Biochemist: The target is the ribosome silencing factor from Bilophila: MTVLVKWLEESKARDIVALDVAGKSPCMDVVIVVTASSLRHAKSLADGLMEQCTKNNYEFLRMEGYQTGQWILADLNDIVVHIFQQDVRELFRIESLWKESPALYGEMPTVSPRRADPAGDEE

The starting design is an 89-residue minibinder: GLEALIQRAREAAERLRDAPEEEVEERVEEVREILEEIIEEARREGKEVRPLAPAADPENGNYAFILRVEQRIIGPLVNTREGTIELLQ

Backbone model:
Amino acid sequence: MTVLVKWLEESKARDIVALDVAGKSPCMDVVIVVTASSLRHAKSLADGLMEQCTKNNYEFLRMEGYQTGQWILADLNDIVVHIFQQDVRELFRIESLWKESPALYGEMPTVSPRRADPAGDEE
Amino acid sequence: GLEALIQRAREAAERLRDAPEEEVEERVEEVREILEEIIEEARREGKEVRPLAPAADPENGNYAFILRVEQRIIGPLVNTREGTIELLQ
């Protein structure tokens, strides 16, 4: 998990949040939600995730939504990664569905749009 | 079969997207019931099923119904306040 988050940061994914959902899901331990800056960037992140899985011996089970780039879901077995365009992420606020889960990385989005994500400052 | 249930779930999600406020709770239950039928039928057929994001935030009108059955990922994101839906397929 830490390797993937670091790679996502280096690849300029925005607003990275990793949530510990172990014990709340029978099939996964971590949900990662990120924002891509464009359709091309979202597809590049998805392609890079597949390469990182091979390099680091993570399972890569399935990817869906790649064609549109609006919302891409990558199923890595114990880790599920959601890649959104900004407007889609803001509309559905998918991470709020796990608002009771501890954050392993990043900060849950708030209604305070002027606040920069503190995780970005700590890098 | 599973395909017919998946199509019914998709249609139910579209009805939820379009539902007037007073009908939202009923439409949500319809989608949930079909998803449970999908899970039961997949397990009866010996197929792997993984609920990836079946969750709700009713205060903001956000619902996720994401399910992997074998090699397929089924599921919309729905916002009932904006009347919007996003599909993976």

What is the site like?

Structural biologist: The target's strands present Trp71, Leu73 and Phe84 alongside charged Arg62, Glu64 and Asp75. Its helical residues include Leu91, Phe92, Ile94 and Leu97, and its loops supply Cys27 and Arg93. All structures and binding outcomes here are computed, not measured.

Biochemist: What does N79Q do to the binder?

Structural biologist: The starting design cannot be placed reliably on the target, so Asn79 has no known partners. The mutant ranks worse. Its placement is also uncertain, leaving the result unexplained.

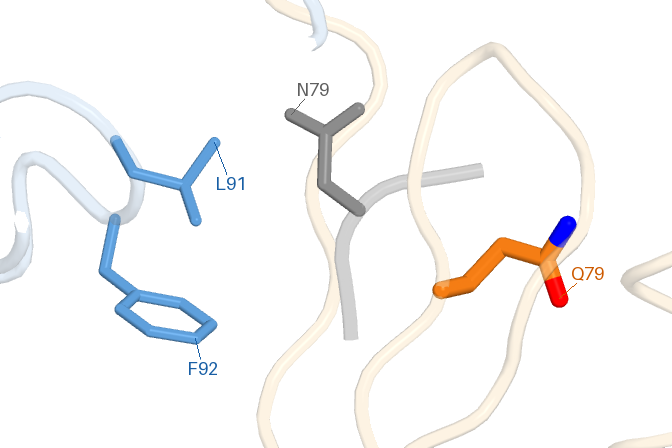
N79Q near target Leu91 and Phe92, with the old side chain gray, the new one orange and target residues blue. In every panel, a dashed line is a polar contact in that particular model; the text goes by what most predictions agree on, which may be fewer bonds.

Biochemist: And I73Y?

Structural biologist: The partners of binder Ile73 are likewise unknown. Tyrosine is expected to hurt, again with no dependable structure to show why.

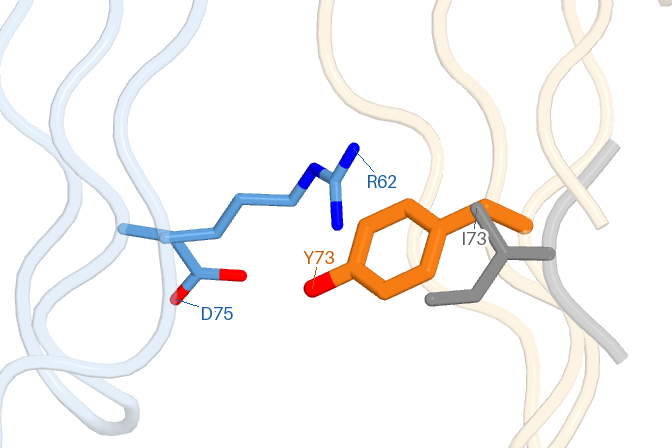
I73Y near target Arg62 and Asp75, with the old binder laid onto the new pose.

Biochemist: How about N79Y?

Structural biologist: Replacing the same unplaced asparagine is predicted to diminish binding. Both larger substitutes fare worse, but without a settled pose I cannot blame size.

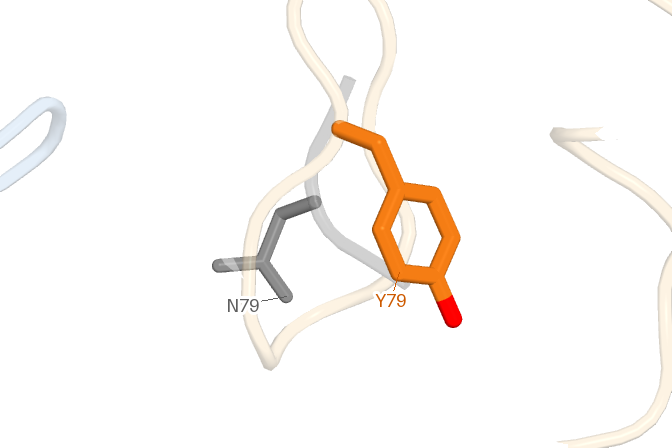
N79Y, with the old binder laid onto the new pose and no target residue near enough to draw.

Biochemist: What happens with P51I+P54F+N60H+T84R?

Structural biologist: None of the old residues has assignable contacts. This mutant ranks better and becomes the parent sequence, the basis for further changes. It docks in a defined way, with His60 against the target's Arg93 and Arg84 against its Leu91. Ile51 grazes target Ser25 and Cys27, while Phe54 has no lasting partner. Removing prolines may regularize the binder's first strand, though no single change can take the credit.

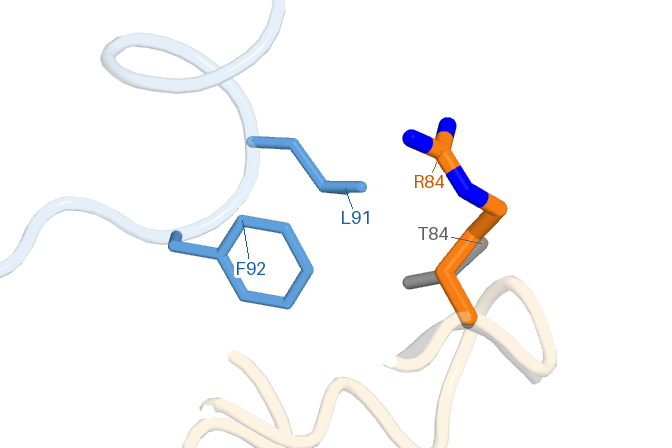
T84R with target Leu91 and Phe92.

Biochemist: And I66L+L77F+E82N+Q89R?

Structural biologist: Binder Ile66 rests on the target's Trp71 and Leu73, and Leu77 nestles among its Trp71, Phe84, Phe92 and Ile94. Glu82 meets target Leu91, and Gln89 brushes target Gly65. The mutant ranks far worse and loses its defined placement. Phenylalanine may overfill the space around position 77, but the other changes could contribute.

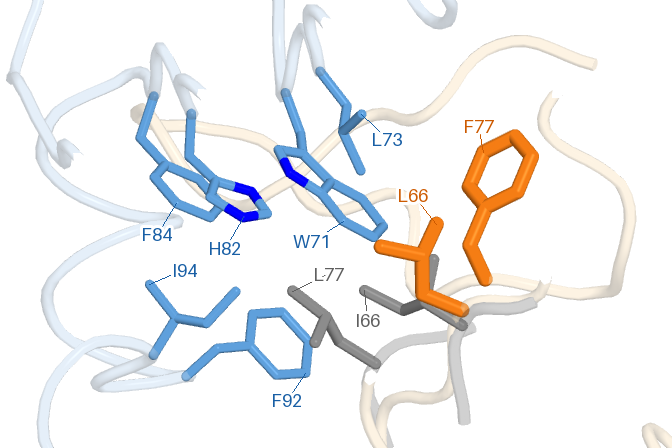
L77F+I66L laid onto the earlier design's pose, with target Trp71, Leu73, Phe84 and Phe92.

Biochemist: What about I51R+L52F+L87I?

Structural biologist: Leu52 lies against target Leu73, while Ile51 skims the target's Ser25 and Cys27, and Leu87 its Trp71. Predicted binding is about the same, so the parent sequence stays. Phe52 meets target Cys27, Asp75 and Val80 instead, perhaps an even trade. Arg51 stays peripheral and Ile87 makes no steady contact.

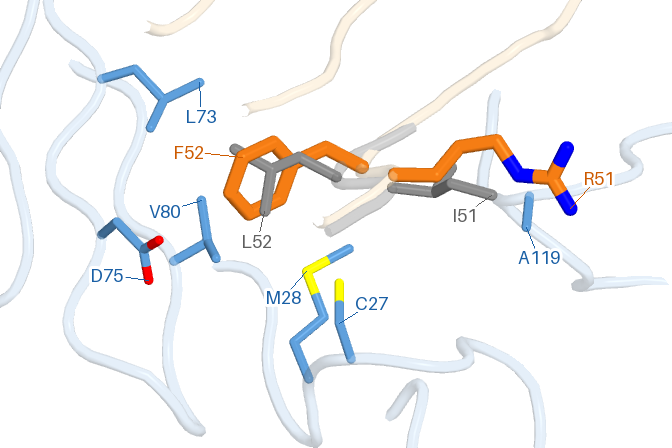
L52F+I51R with target Cys27, Leu73, Asp75 and Val80.

Biochemist: What does P76V do?

Structural biologist: Pro76, in the binder's third strand, has no stable contact with the target. The change is predicted to boost binding greatly and is carried forward. Val76 only grazes target Trp71, while binder Arg84 gains target Phe92 and Glu86 loses target Val88. Valine suits strands and restores the backbone NH that proline lacks, so it probably helps position neighboring Leu77.

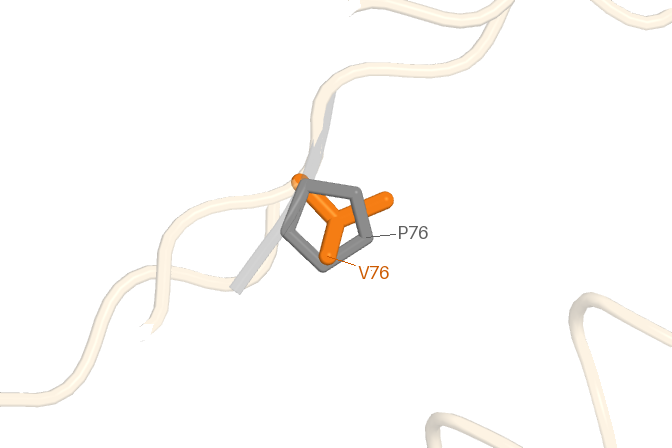
P76V, with no target residue close enough to draw.

Biochemist: And R50P+H60Y+L77E+E86I?

Structural biologist: Arg50 forms a salt bridge with the target's Asp75 and hydrogen bonds with its Asn77 and Cys27 backbone. His60 meets target Arg93, Leu77 fills the hydrophobic patch, and Glu86 lies on target Trp71 and Phe92. This mutant is predicted to bind far more weakly, with no reliable pose. Burying a charge at 77 and putting proline into a strand are both plausible causes.

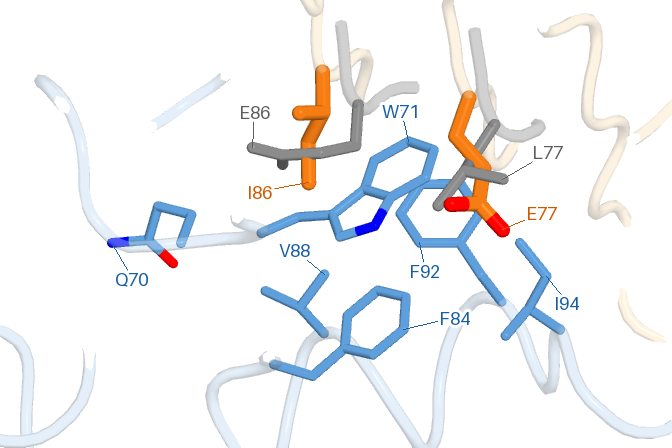
L77E+E86I with target Trp71, Phe84, Phe92 and Ile94.

Biochemist: How does E82W fare?

Structural biologist: Glu82 sits in a binder loop against target Leu91. The ranking hardly moves, and the change is not kept. Tryptophan touches the same leucine, so its extra surface apparently finds little use.

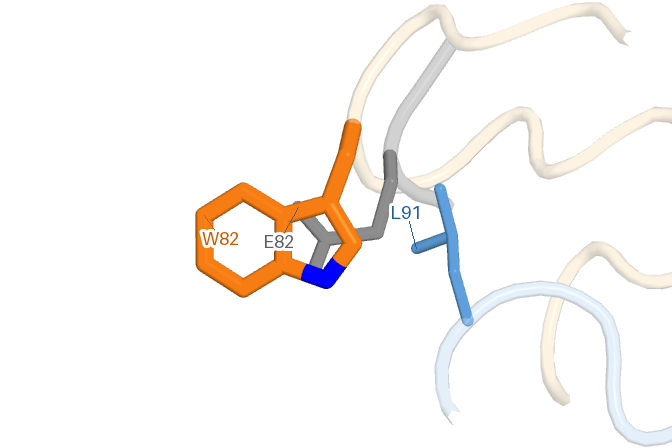
E82W with target Leu91.

Biochemist: What about R50Y+A56V+Q71D+E86F?

Structural biologist: Arg50 holds its polar network and Glu86 its aromatic partners, while Ala56 lightly touches the target's Leu97 and Gln71 its Arg62. Together the changes are expected to hurt. Tyr50 keeps only target Cys27, Val56 loses contact, and Phe86 adds target Gln70. Binder Leu52 also leaves target Leu73, and Asn62 loses a hydrogen bond to the backbone of target Phe92. The lost polar bonds may outweigh the added packing.

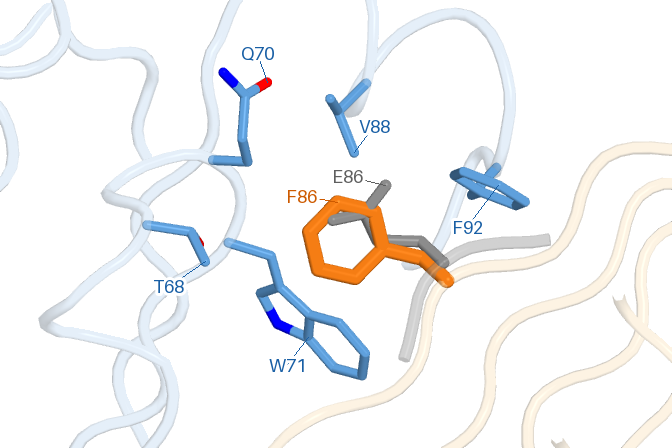
E86F with target Gln70, Trp71 and Phe92.

Biochemist: And L77P+E82Y+L87I?

Structural biologist: Leu77 occupies the hydrophobic patch, Glu82 touches target Leu91, and Leu87 just reaches target Trp71. The mutant ranks far worse and cannot be placed with confidence. I suspect the proline, which would disturb the strand and remove leucine's packing, since positions 82 and 87 tolerate changes in other mutants.

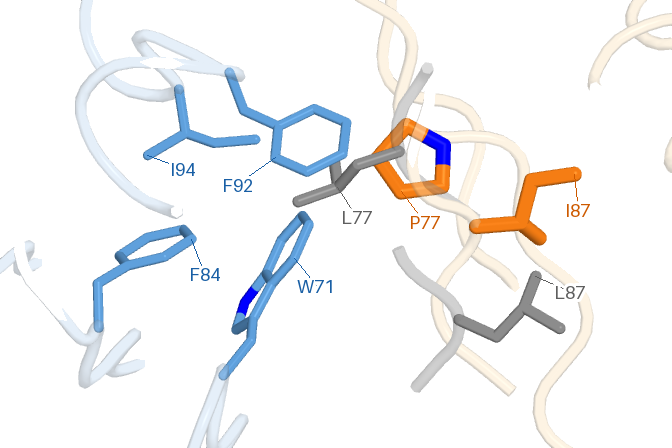
L77P+L87I with target Trp71, Phe84, Phe92 and Ile94.

Biochemist: What does R68V do?

Structural biologist: Arg68, in the binder's second strand, makes a salt bridge with target Asp75. The mutant is predicted to bind more tightly and becomes the parent sequence. Val68 leans on target Arg62, where a compact, uncharged side chain may fit better than another positive one. That apparently offsets some costs: binder Arg50 now lies near that arginine and loses its bond to target Cys27, and binder Ile73 loses contact with Arg62.

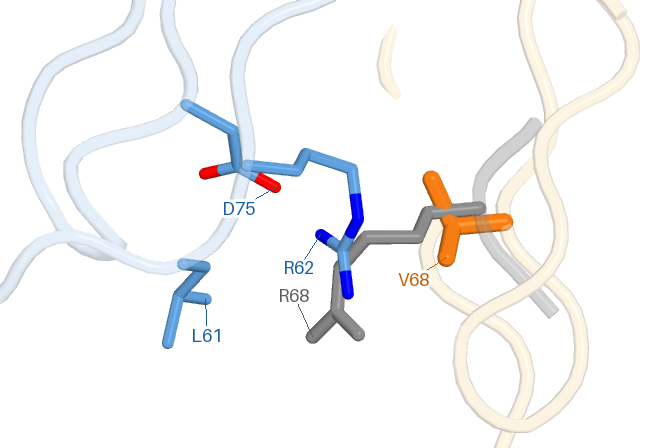
R68V with target Leu61, Arg62 and Asp75.

Biochemist: How about I38V+A55G+I85V?

Structural biologist: Ile38, in the binder's second helix, has no steady target partner. Ala55 rests on the target's Leu97, and Ile85 brushes its Phe92. This set is expected to help and is kept. Gly55 now only skims Leu97, and the valines add no contacts, but binder Asp57 gains a salt bridge with the target's Arg93 and packing with its Ser96. Smaller residues may let the sheet settle differently, though their separate roles are unresolved.

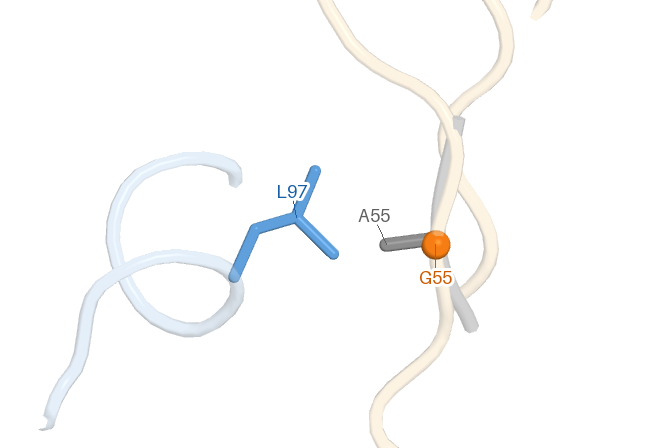
A55G with target Leu97.

Biochemist: And I73E?

Structural biologist: Binder Ile73 lies against target Glu64. Predicted binding is essentially unchanged, so isoleucine stays. Glu73 keeps that contact despite the like charges, while binder Glu86 loses target Trp71. Exposure to solvent may soften the repulsion.

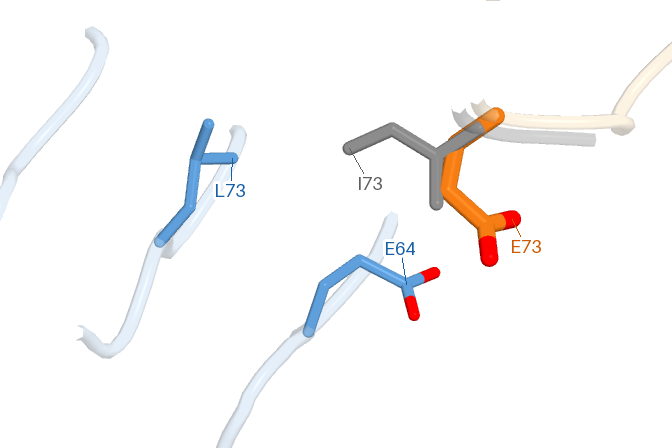
I73E with target Glu64 and Leu73.

Biochemist: What happens with L52H+E82L+R84H+L88F?

Structural biologist: Leu52 contacts the target's Met28 and Leu73, Glu82 its Leu91, Arg84 its Leu91 and Phe92, and Leu88 its Glu64, Trp71 and Leu73. The combination ranks worse. His52 trades target Met28 for Val80 and a hydrogen bond to Asp75. The others keep their partners, with Phe88 adding target Gly65. Partly burying a polar histidine could be costly, but the contacts give no clear explanation.

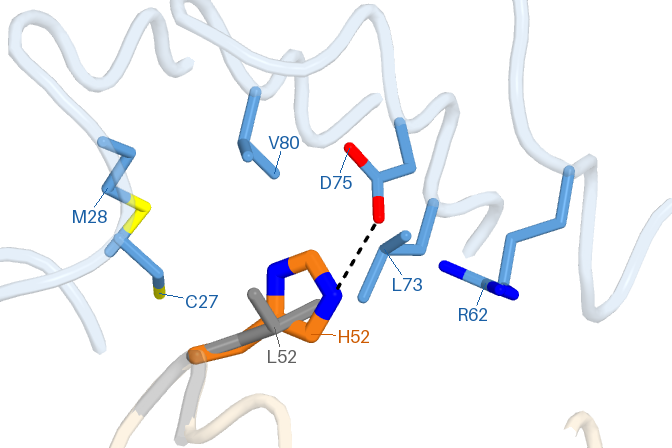
L52H with target Met28, Leu73, Asp75 and Val80.

Biochemist: And R50N+V68W+Q71E+E82M?

Structural biologist: Arg50 bonds to the target's Asp75 and Asn77, Val68 and, faintly, Gln71 touch its Arg62, and Glu82 meets its Leu91. These changes are predicted to diminish binding. Asn50 retains only target Cys27, and binder Leu52 loses target Met28. Trp68 and Met82 keep the old partners, and Glu71 gains a backbone hydrogen bond to Arg62. Asparagine is probably too short to replace arginine's network, though that change is not isolated.

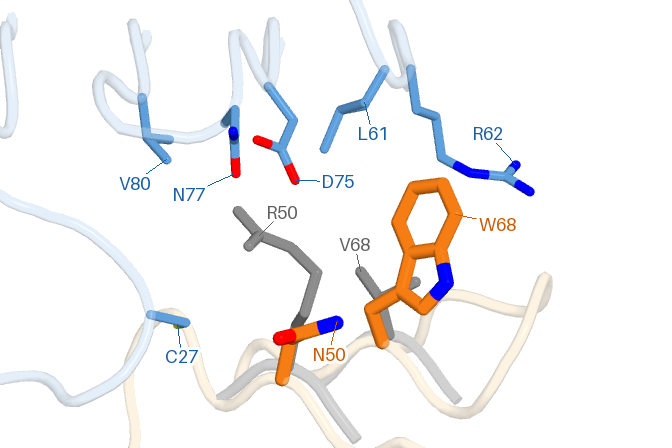
R50N+V68W with target Cys27, Arg62, Asp75 and Asn77.

Biochemist: What about A56M+I66L+V68F?

Structural biologist: Ala56 grazes the target's Leu97, Ile66 sits on its Trp71 and Leu73, and Val68 on its Arg62. The mutant is predicted to bind more weakly. Those contacts persist, and Phe68 adds target Glu64 and Leu73. Elsewhere, binder Leu52 and Asp57 gain contacts while Glu86 loses target Trp71. The cost may lie in replacing isoleucine and valine, whose beta-branched shapes favor strands.

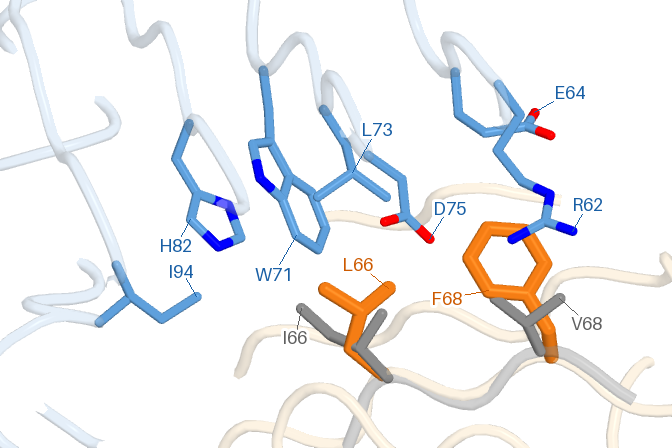
I66L+V68F with target Arg62, Glu64, Trp71 and Leu73.

Biochemist: How does E86R fare?

Structural biologist: Glu86, in the binder's fourth strand, lies across target Trp71 and Phe92. The mutant ranks about level with the parent sequence, which stays. Arg86 keeps both partners and adds target Gln70 and Val88, suggesting that charge matters little here.

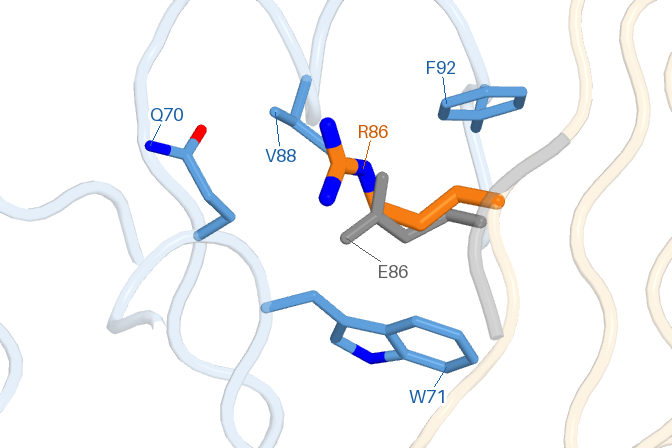
E86R with target Gln70, Trp71, Val88 and Phe92.

Biochemist: And I66F?

Structural biologist: Ile66 presses on target Trp71 and Leu73 from the binder's second strand. This change alone is expected to hurt badly. Phe66 additionally reaches target His82 and Ile94, and binder Gln71 and Ile73 engage target Arg62. However, Asp57 loses its salt bridge to target Arg93, and Glu86 leaves target Trp71. The ring may act as a wedge that shifts the surrounding interface.

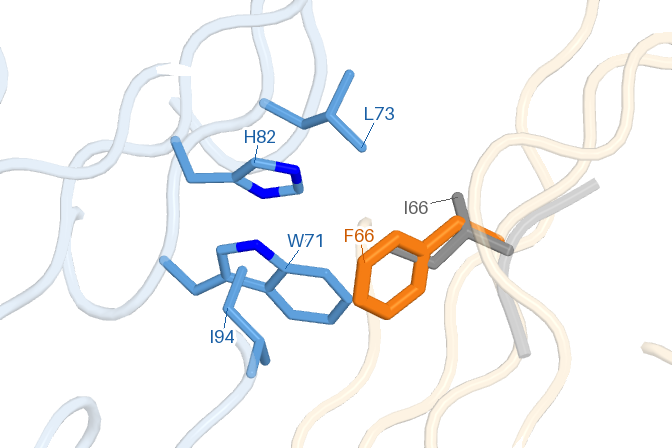
I66F with target Trp71, Leu73, His82 and Ile94.

Biochemist: Which design is best overall?

Structural biologist: It carries I38V+P51I+P54F+A55G+N60H+R68V+P76V+T84R+I85V, ranks far better than the start, and has a confidently predicted interface. Its sequence is: GLEALIQRAREAAERLRDAPEEEVEERVEEVREILEEVIEEARREGKEVRILAFGADPEHGNYAFILVVEQRIIGVLVNTREGRVELLQ

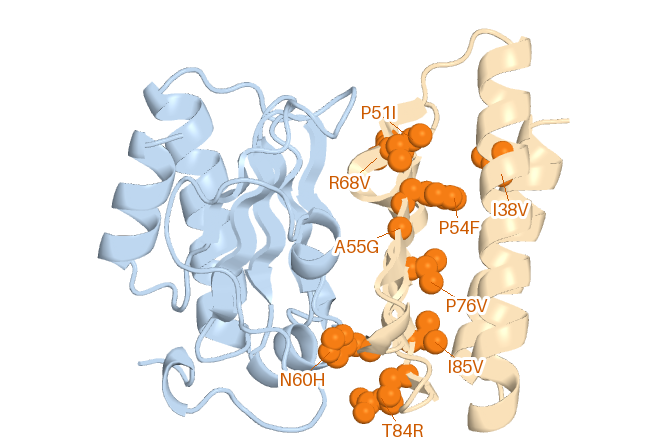
The final complex, with the target pale blue, the binder pale orange and side chains that differ from the start as orange spheres.

Biochemist: So what does this target want from a binder?

Structural biologist: The predictions favor a sheet with moderately sized aliphatic side chains at its center: Ile66 against the target's Trp71 and Leu73, and Leu77 among its Trp71, Phe84, Phe92 and Ile94. Binder Leu52 and Leu88 extend that surface. Valine is preferred over proline at 76, and over arginine at 68, beside target Arg62.

Around this center, the favored design pairs Arg50 with the target's Asp75 and Asn77, Asp57 and His60 with its Arg93, and Asn62, Asn79 and Arg84 with its Leu91 and Phe92. Binder positions 73, 82 and 86 each tolerate a very different residue, without predicted gain.

The clearest thing to avoid is phenylalanine at 66. Mutants that replace Leu77 or Arg50, or put an aromatic ring at 68, also rank worse, although each carries other changes. Overall, the predictions favor strand-friendly residues that fit closely over bulky ones that merely touch more of the target.